The target is the UPF0248 protein DRO12_01760 from a Thermoprotei archaeon, possibly a single domain of it. Its site combines hydrophobic strand residues with basic side chains, and the binder is an antibody Fv.

Target sequence: MLKGKTMREAINSILWNQRESKERYSLLVLDRFDGIIEIPLREVERVDRGYIYFRDPPGKFIPIHRVRAILKDGEIVWSRRKST

Starting Fv: VH: EVQLQESGAELVRPGTSVKMSCKAAGYTFTDYSIGWVKQRPGHGLEWIGDIDPENGETNYNEKFKGKATLTADTSSSTAYMQLSSLTSEDSALYYCARVDKDLNDLMDYWGQGTLVTVSA VL: DIVMTQSPASLSASVGETVTITCRASENVWIFVTWYQQKQGKSPQLLVYNADYLDEGVPSRFSGSGSGTQFSLKINSLQPEDFGSYYCQHNLQPPYTFGTGTKLEIK

The predicted pose of the binder on its target:
């Protein structure tokens, strides 16, 4: 389902798909100071080409390349691949 | 073709410093980080750290903070590692490698290694 | 730090045999394990990333598997050019530690 999508496309397909329960999804994010952290997808407000924006605190954002994977029920359903 | 050419072998005395280089070719230098790895017989491979040449951002293994200093020169497409206060424990083969930040910091292409020998 | 423990430390096998090398992470790394081959006197070369993705140009007799804390590299139909050392590494978060290594010797 998510294979072949960019990270932005994958996140958006979950965020705006009325058939998906966003509560089952989270992002594995490499934080600069805290290492790998798991962020529930419901905390994501929106995504553009460079950044992911969060609801709390308002105005918080991270570069999209810091996202290692998308999890569903704790299992990876999207991860990065070499372009070929 | 992606190539990383490391500087030549170094024979140095304890207490001194050494600076080695890693010249990149065949790709856009600022699009990838450069990572550094230490290899000693009986100790396997040890990750030292990496540097993003675009912005100078570094990550260090805590074991090598104060020992290793990573820099990069975008005009020459060259990364550098300086080792300070050398001891016999620093005698090793040191690799640089290209780091793909978009593939979880994957080290996909490696240099040939720089041999450092610290001898009294 | 996440500790990566490889076994066996050394292995002898004949051409045509199938061998499996294992790597255990001290904590959950999901799928973020990379395998390298290092032939005698050469730099490490990438074989597998994200646990089971073969890098371009790697022979299909190599395969990776695992998730969480247990990972394996399998070599089917061992060839003379496969001898050398094999290392796993996790790519979850710095420091990106390596496994202790496995030396594969061909009988």
């Amino acid at each position: 389902m998510l294979k072949g999508k960019t990270m932005r496309e994958a996140i958006n397909s979950i965020l705006w798909n009325q058939r998906e329960s966003k509560e089952r999804y989270s992002l594995l994010v490499l934080d600069r100071f805290d290492g790998i952290i798991e962020i529930p997808l419901r905390e994501v407000e929106r995504v553009d080409r460079g950044y992911i924006y969060f609801r709390d605190p308002p105005g918080k954002f991270i570069p999209i390349h810091r996202v290692r994977a998308i999890l569903k029920d704790g299992e990876i359903v999207w991860s990065r691949r070499k372009s070929t | 073709e992606v190539q990383l050419q490391e500087s030549g072998a170094e024979l140095v005395r304890p207490g001194t410093s050494v600076k080695m280089s890693c010249k990149a070719a065949g790709y856009t230098f600022t699009d990838y980080s450069i990572g550094w790895v230490k290899q000693r017989p009986g100790h396997g491979l040890e990750w030292i750290g990496d540097i993003d040449p675009e912005n100078g951002e570094t990550n260090y293994n805590e074991k090598f903070k104060g020992k290793a200093t990573l820099t990069a020169d975008t005009s020459s497409s060259t990364a550098y590692m300086q080792l300070s206060s050398l001891t016999s424990e620093d005698s090793a083969l040191y690799y640089c490698a290209r780091v793909d930040k978009d593939l979880n910091d994957l080290m996909d292409y490696w240099g040939q290694g720089t041999l450092v020998t610290v001898s009294a | 730090d996440i500790v990566m423990t490889q076994s066996p430390a050394s292995l002898s096998a004949s051409v045509g045999e199938t061998v499996t090398i294992t790597c255990r992470a001290s904590e959950n790394v999901w799928i973020f394990v990379t395998w390298y081959q290092q032939k005698q006197g050469k730099s490490p070369q990438l074989l597998v990333y994200n646990a089971d993705y073969l890098d371009e140009g790697v022979p299909s007799r190599f395969s990776g598997s695992g998730s969480g804390t247990q990972f394996s590299l399998k070599i089917n139909s061992l060839q003379p050019e496969d001898f050398g050392s094999y290392y796993c590494q996790h790519n979850l978060q710095p420091p990106y530690t390596f496994g202790t290594g496995t030396k594969l010797e061909i009988k």

Numbering is sequential along each chain. The Fv initially covers the target's L28, L30, I36 and I76 with light-chain residues and forms salt bridges to the target's R32, R68 and K82. All structures and effects here are computed, with predicted complexes judged at their interface, and none is measured. Each mutant is compared with the working design, the best so far, and its edits are dropped unless noted.

## Mutant 1: CDR-L1 and CDR-L2

Light-chain W30Y and Y53N leave predicted binding unchanged. The smaller ring still covers the target's L28 and I76. Asparagine gives up tyrosine's hydrogen bond and packing with the target's R81, a loss that new heavy-chain contacts to the target's R80 and K82 may offset.

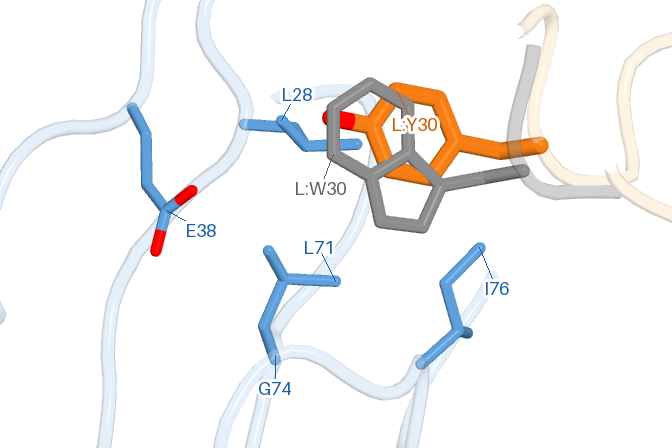
Light-chain W30Y near target L28 and I76, with the old side chain gray, the new one orange and target residues blue. In every panel, a dashed line is a polar contact in that particular model; some don't hold up in repeat predictions, and the text doesn't count them.

## Mutant 2: CDR-L1 and CDR-L3

With light-chain F32Y and P94S, the mutant underperforms in silico. Tyrosine hydrogen-bonds to the target's S79 and R68 backbone, but keeps only I76 of phenylalanine's packing partners, losing L28 and R68. Serine abandons proline's contact with the target's L30. The new polar bonds apparently fail to repay the lost packing.

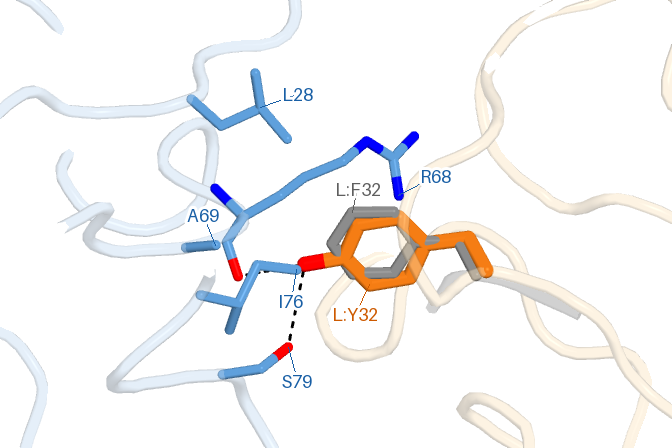
Light-chain F32Y near target L28, R68, I76 and S79.

## Mutant 3: CDR-H3 and CDR-L1

Heavy-chain N104F with light-chain W30Y is neutral in silico. Phenylalanine lies against the target's R68 as asparagine did, so its bulk reaches no new partner. Tyrosine again covers the target's L28 and I76.

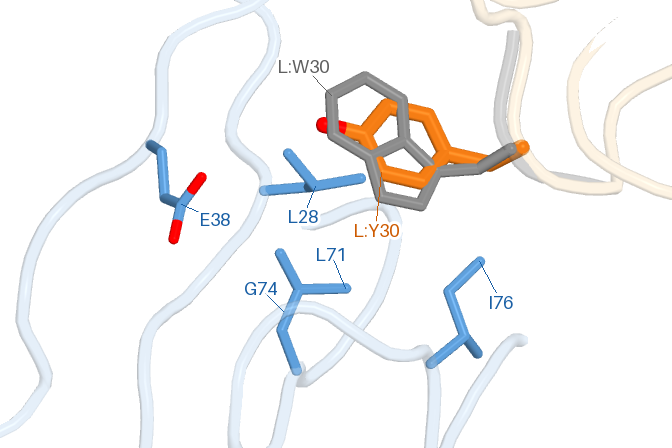
Light-chain W30Y beside target L28, L71 and I76.

## Mutant 4: CDR-H3 and CDR-L2

Heavy-chain D105S and light-chain E56F bring no predicted change. Serine loses the salt bridge to the target's R68, while phenylalanine settles against the target's K82, S83 and T84, a tail that glutamate only grazed. These effects may cancel, or both may be minor.

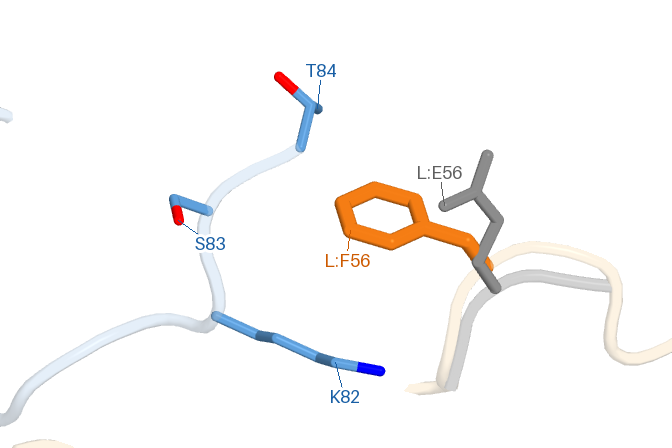
Light-chain E56F beside target K82, S83 and T84.

## Mutant 5: CDR-H3 and CDR-L1

Heavy-chain D105Y and light-chain F32G produce a large predicted loss. No reliable pose emerges, so the explanation rests on the old contacts. Tyrosine cannot form aspartate's salt bridge to the target's R68, and glycine removes the ring spanning the target's L28, R68 and I76. Since the previous mutant tolerates losing that bridge, the missing ring is the likelier cause, though tyrosine's bulk could contribute.

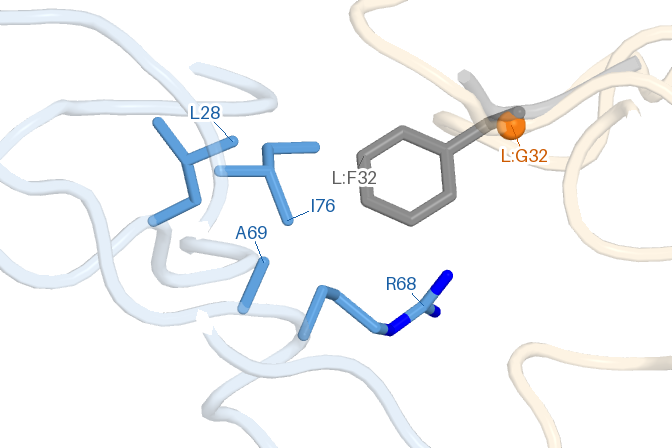
Light-chain F32G near target L28, R68 and I76.

## Mutant 6: CDR-L3

The mutant with light-chain N91S and L92M ties the working design in silico. Position 91 stays at the edge of the target's R68, and methionine replaces leucine against the target's I36, a like-for-like hydrophobic swap. Neighboring contacts to the target's L30 and I36 backbone lapse without evident cost.

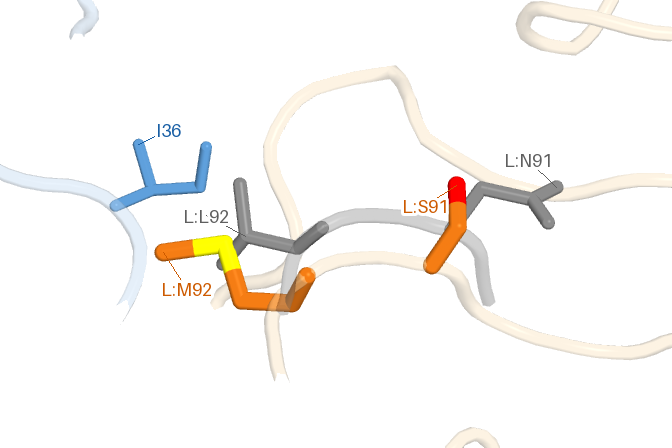
Light-chain L92M and N91S with target I36.

## Mutant 7: CDR-L2 and CDR-L3

Predicted binding holds steady with light-chain Y53T and Y96Q. Threonine keeps the hydrogen bond to the target's R81 without the ring's packing. Glutamine loses tyrosine's hydrogen bond to the target's R68, but the light-chain L92 backbone supplies another.

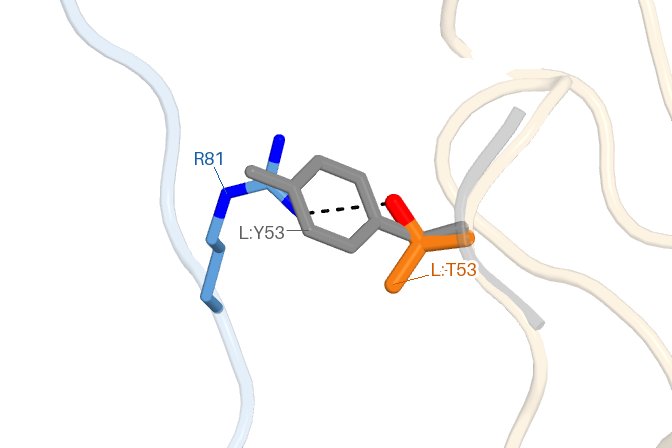
Light-chain Y53T beside target R81.

## Mutant 8: CDR-L2 and CDR-L3

Light-chain E56S and L92I make no difference in silico. Serine gives up only a marginal contact with the target's T84. Isoleucine preserves the packing on the target's I36 and adds a backbone hydrogen bond to R68, suggesting that several aliphatic shapes fit here.

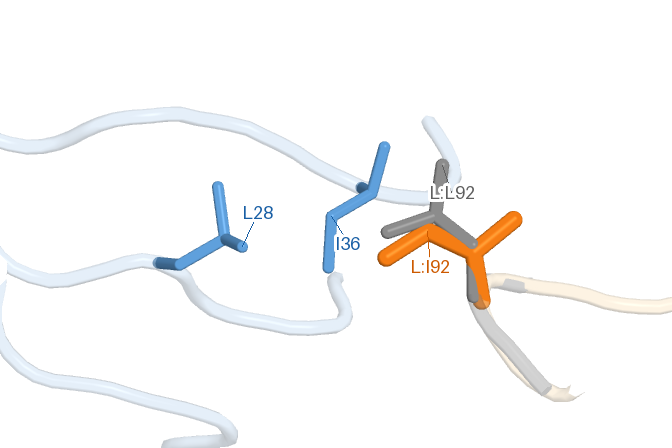
Light-chain L92I near target L28 and I36.

## Mutant 9: CDR-H3 and CDR-L2

Heavy-chain N104G and light-chain Y53D are predicted to boost binding. Aspartate turns a neutral contact with the target's R81 into a salt bridge, which the asparagine and threonine tried earlier cannot make. Glycine largely withdraws from the target's R68, which trades heavy-chain D105 and light-chain Y96 for the backbones of light-chain N91 and L92. Charge pairing is a plausible cause, although neither edit is isolated. Both enter the working design.

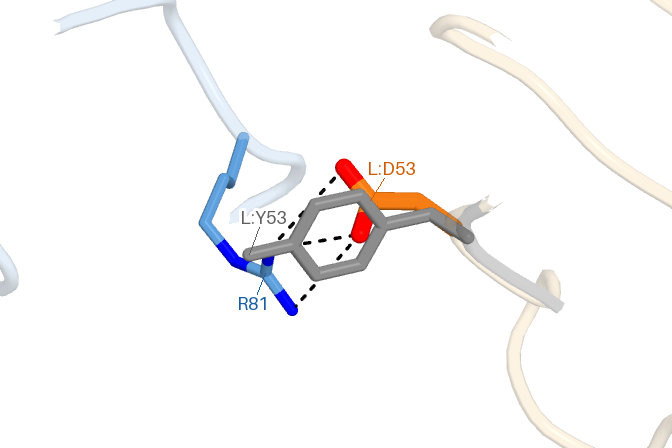
Light-chain Y53D beside target R81.

## Mutant 10: CDR-H3

Heavy-chain L106F and D108N are predicted to destabilize the complex. The leucine's packing and the aspartate's salt bridge, both with the target's K82, disappear. Light-chain Y49 also loses its hydrogen bond to that lysine's backbone and its packing on the target's R81. The combined disruption around the lysine probably explains the loss.

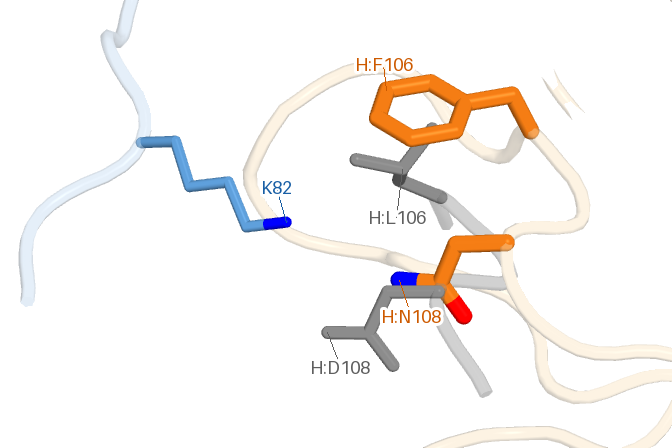
Heavy-chain D108N and L106F near target K82.

## Mutant 11: CDR-H3 and CDR-L1

Combining heavy-chain D102W with light-chain F32D is predicted to diminish binding sharply. No trustworthy pose remains. Tryptophan adds bulk where aspartate only skirted the target's H65 and R80, while the new aspartate replaces a ring resting on the target's R68 and I76. Crowding, lost hydrophobic cover or both could be responsible.

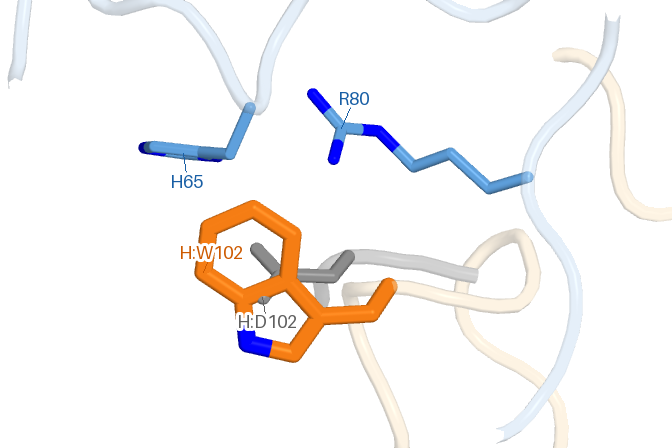
Heavy-chain D102W near target H65 and R80, with the mutant laid onto the working design's pose.

## Mutant 12: CDR-H1 and CDR-H3

The mutant carrying heavy-chain I34M and D105G outperforms the working design in silico. Neither position holds a steady target contact before or after, so direct contacts do not explain the gain. The loops may settle differently, since heavy-chain E57 and D102 and light-chain Q93 now pack against the target's R32, R80 and G35, respectively. Both edits are carried forward.

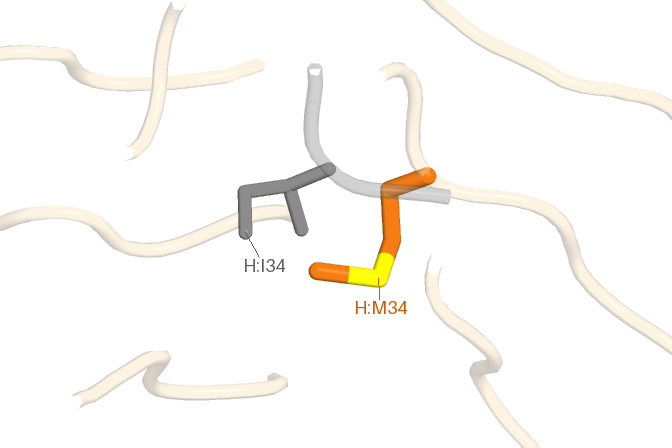
Heavy-chain I34M, with no target residue close enough to draw.

## Mutant 13: Light-chain framework and CDR-L2

Light-chain Y49F and N50E give a predicted loss. Phenylalanine still touches the target's K82, but loses tyrosine's hydrogen bond to its backbone and the packing on R81. Glutamate bonds to the target's S79 instead of the R80 backbone. Releasing both backbone bonds may loosen this loop, despite the added negative charge.

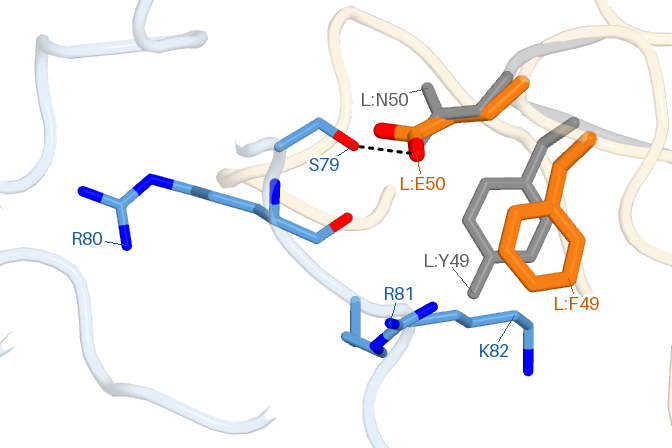
Light-chain Y49F and N50E near target S79, R80, R81 and K82.

## Mutant 14: CDR-H2 and CDR-L2

Heavy-chain N59R and light-chain N50P are predicted to diminish binding. Position 59 remains peripheral to the target's R32, now with a like charge. Proline cannot reproduce asparagine's hydrogen bond to the target's R80 backbone, and heavy-chain contacts with the target's R80, R81 and K82 fall away too. As in the previous mutant, N50 looks important, though it is never changed alone.

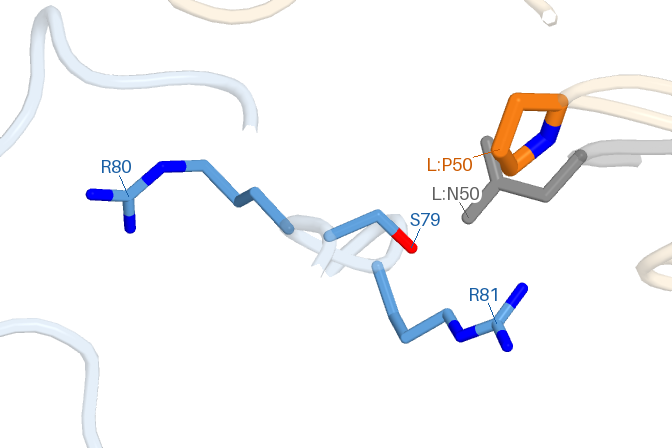
Light-chain N50P near target S79, R80 and R81.

## Mutant 15: CDR-L1 and CDR-L2

With light-chain F32R and D53N, the mutant underperforms badly in silico. The complex cannot be placed with confidence. Arginine puts positive charge where the ring met the target's L28, I76 and positively charged R68, and asparagine removes the charge that paired with the target's R81. Either could contribute.

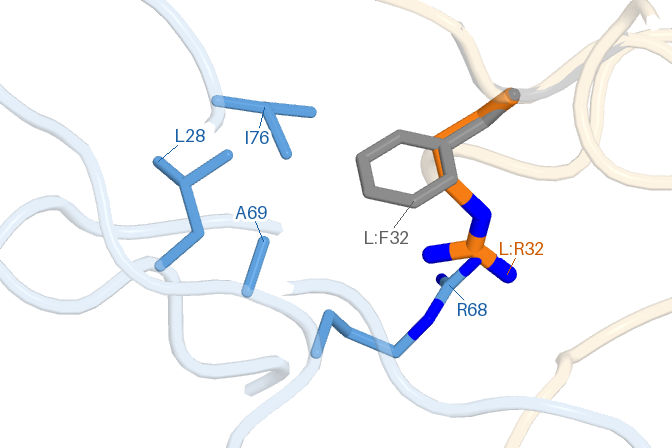
Light-chain F32R near target L28, R68 and I76, with the mutant laid onto the working design's pose.

## Mutant 16: CDR-H2 and light-chain framework

Heavy-chain N59D and light-chain Y49N leave the prediction level. Aspartate makes no steady contact with the target's R32. Asparagine sheds nearly all of tyrosine's contacts with the target's R81 and K82, and the heavy-chain D108 salt bridge goes too. The contacts do not explain this tolerance, which cautions against blaming earlier losses on Y49 or that bridge alone.

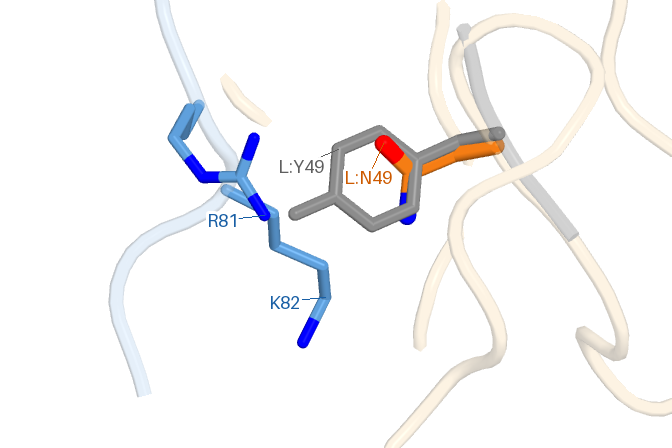
Light-chain Y49N near target R81 and K82.

## Mutant 17: CDR-H3 and CDR-L1

Heavy-chain G104N and light-chain W30Y yield neither a predicted gain nor a loss. The restored asparagine packs against the target's L30 and R68, and tyrosine matches tryptophan on the target's L28, L71 and I76. Glycine thus seems dispensable here, indirectly pointing to light-chain Y53D in mutant 9.

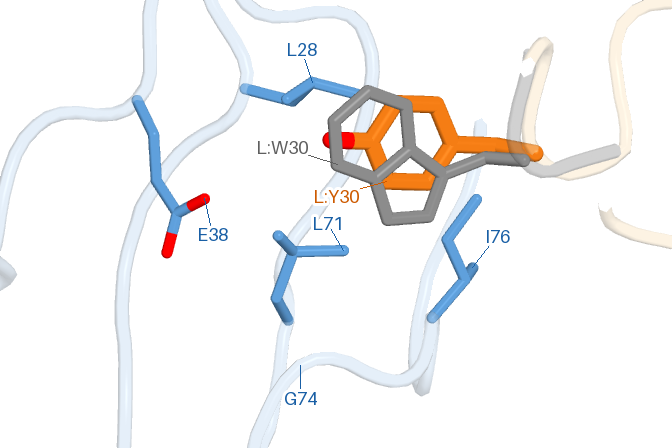
Light-chain W30Y next to target L28, L71 and I76.

## What the target favors

The best design is mutant 12, carrying heavy-chain I34M, N104G and D105G and light-chain Y53D. It far outperforms the start in silico, with a moderately confident predicted interface.

Final Fv: VH: EVQLQESGAELVRPGTSVKMSCKAAGYTFTDYSMGWVKQRPGHGLEWIGDIDPENGETNYNEKFKGKATLTADTSSSTAYMQLSSLTSEDSALYYCARVDKDLGGLMDYWGQGTLVTVSA VL: DIVMTQSPASLSASVGETVTITCRASENVWIFVTWYQQKQGKSPQLLVYNADDLDEGVPSRFSGSGSGTQFSLKINSLQPEDFGSYYCQHNLQPPYTFGTGTKLEIK

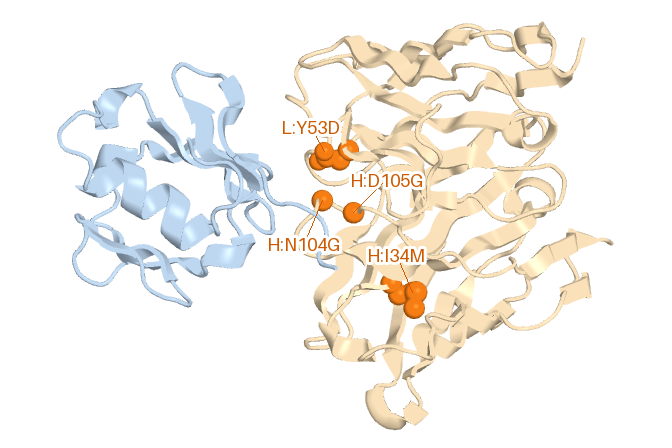
The final complex, with the target pale blue, the binder pale orange and side chains that differ from the start as orange spheres.

The predictions favor hydrophobic cover for the target's strands. Light-chain 30 accepts tryptophan or tyrosine over the target's L28 and I76, and light-chain 92 accepts leucine, isoleucine or methionine against I36. Light-chain F32 is best kept: every mutant replacing it fares worse, though always with a second edit.

The target's basic residues appear to want well-placed acids, with light-chain D53 at R81, light-chain D55 and heavy-chain D108 at K82, and heavy-chain E57 at R32. Light-chain N50 holds the target's R80 backbone, while heavy-chain L103 packs along R80 to K82. The target's R68 seems adequately served by packing and a backbone hydrogen bond, leaving room for glycine at heavy-chain 104 and 105.

The predictions argue against glycine or charge at light-chain 32, against glutamate or proline at light-chain 50, and against changing heavy-chain L106 and D108 together.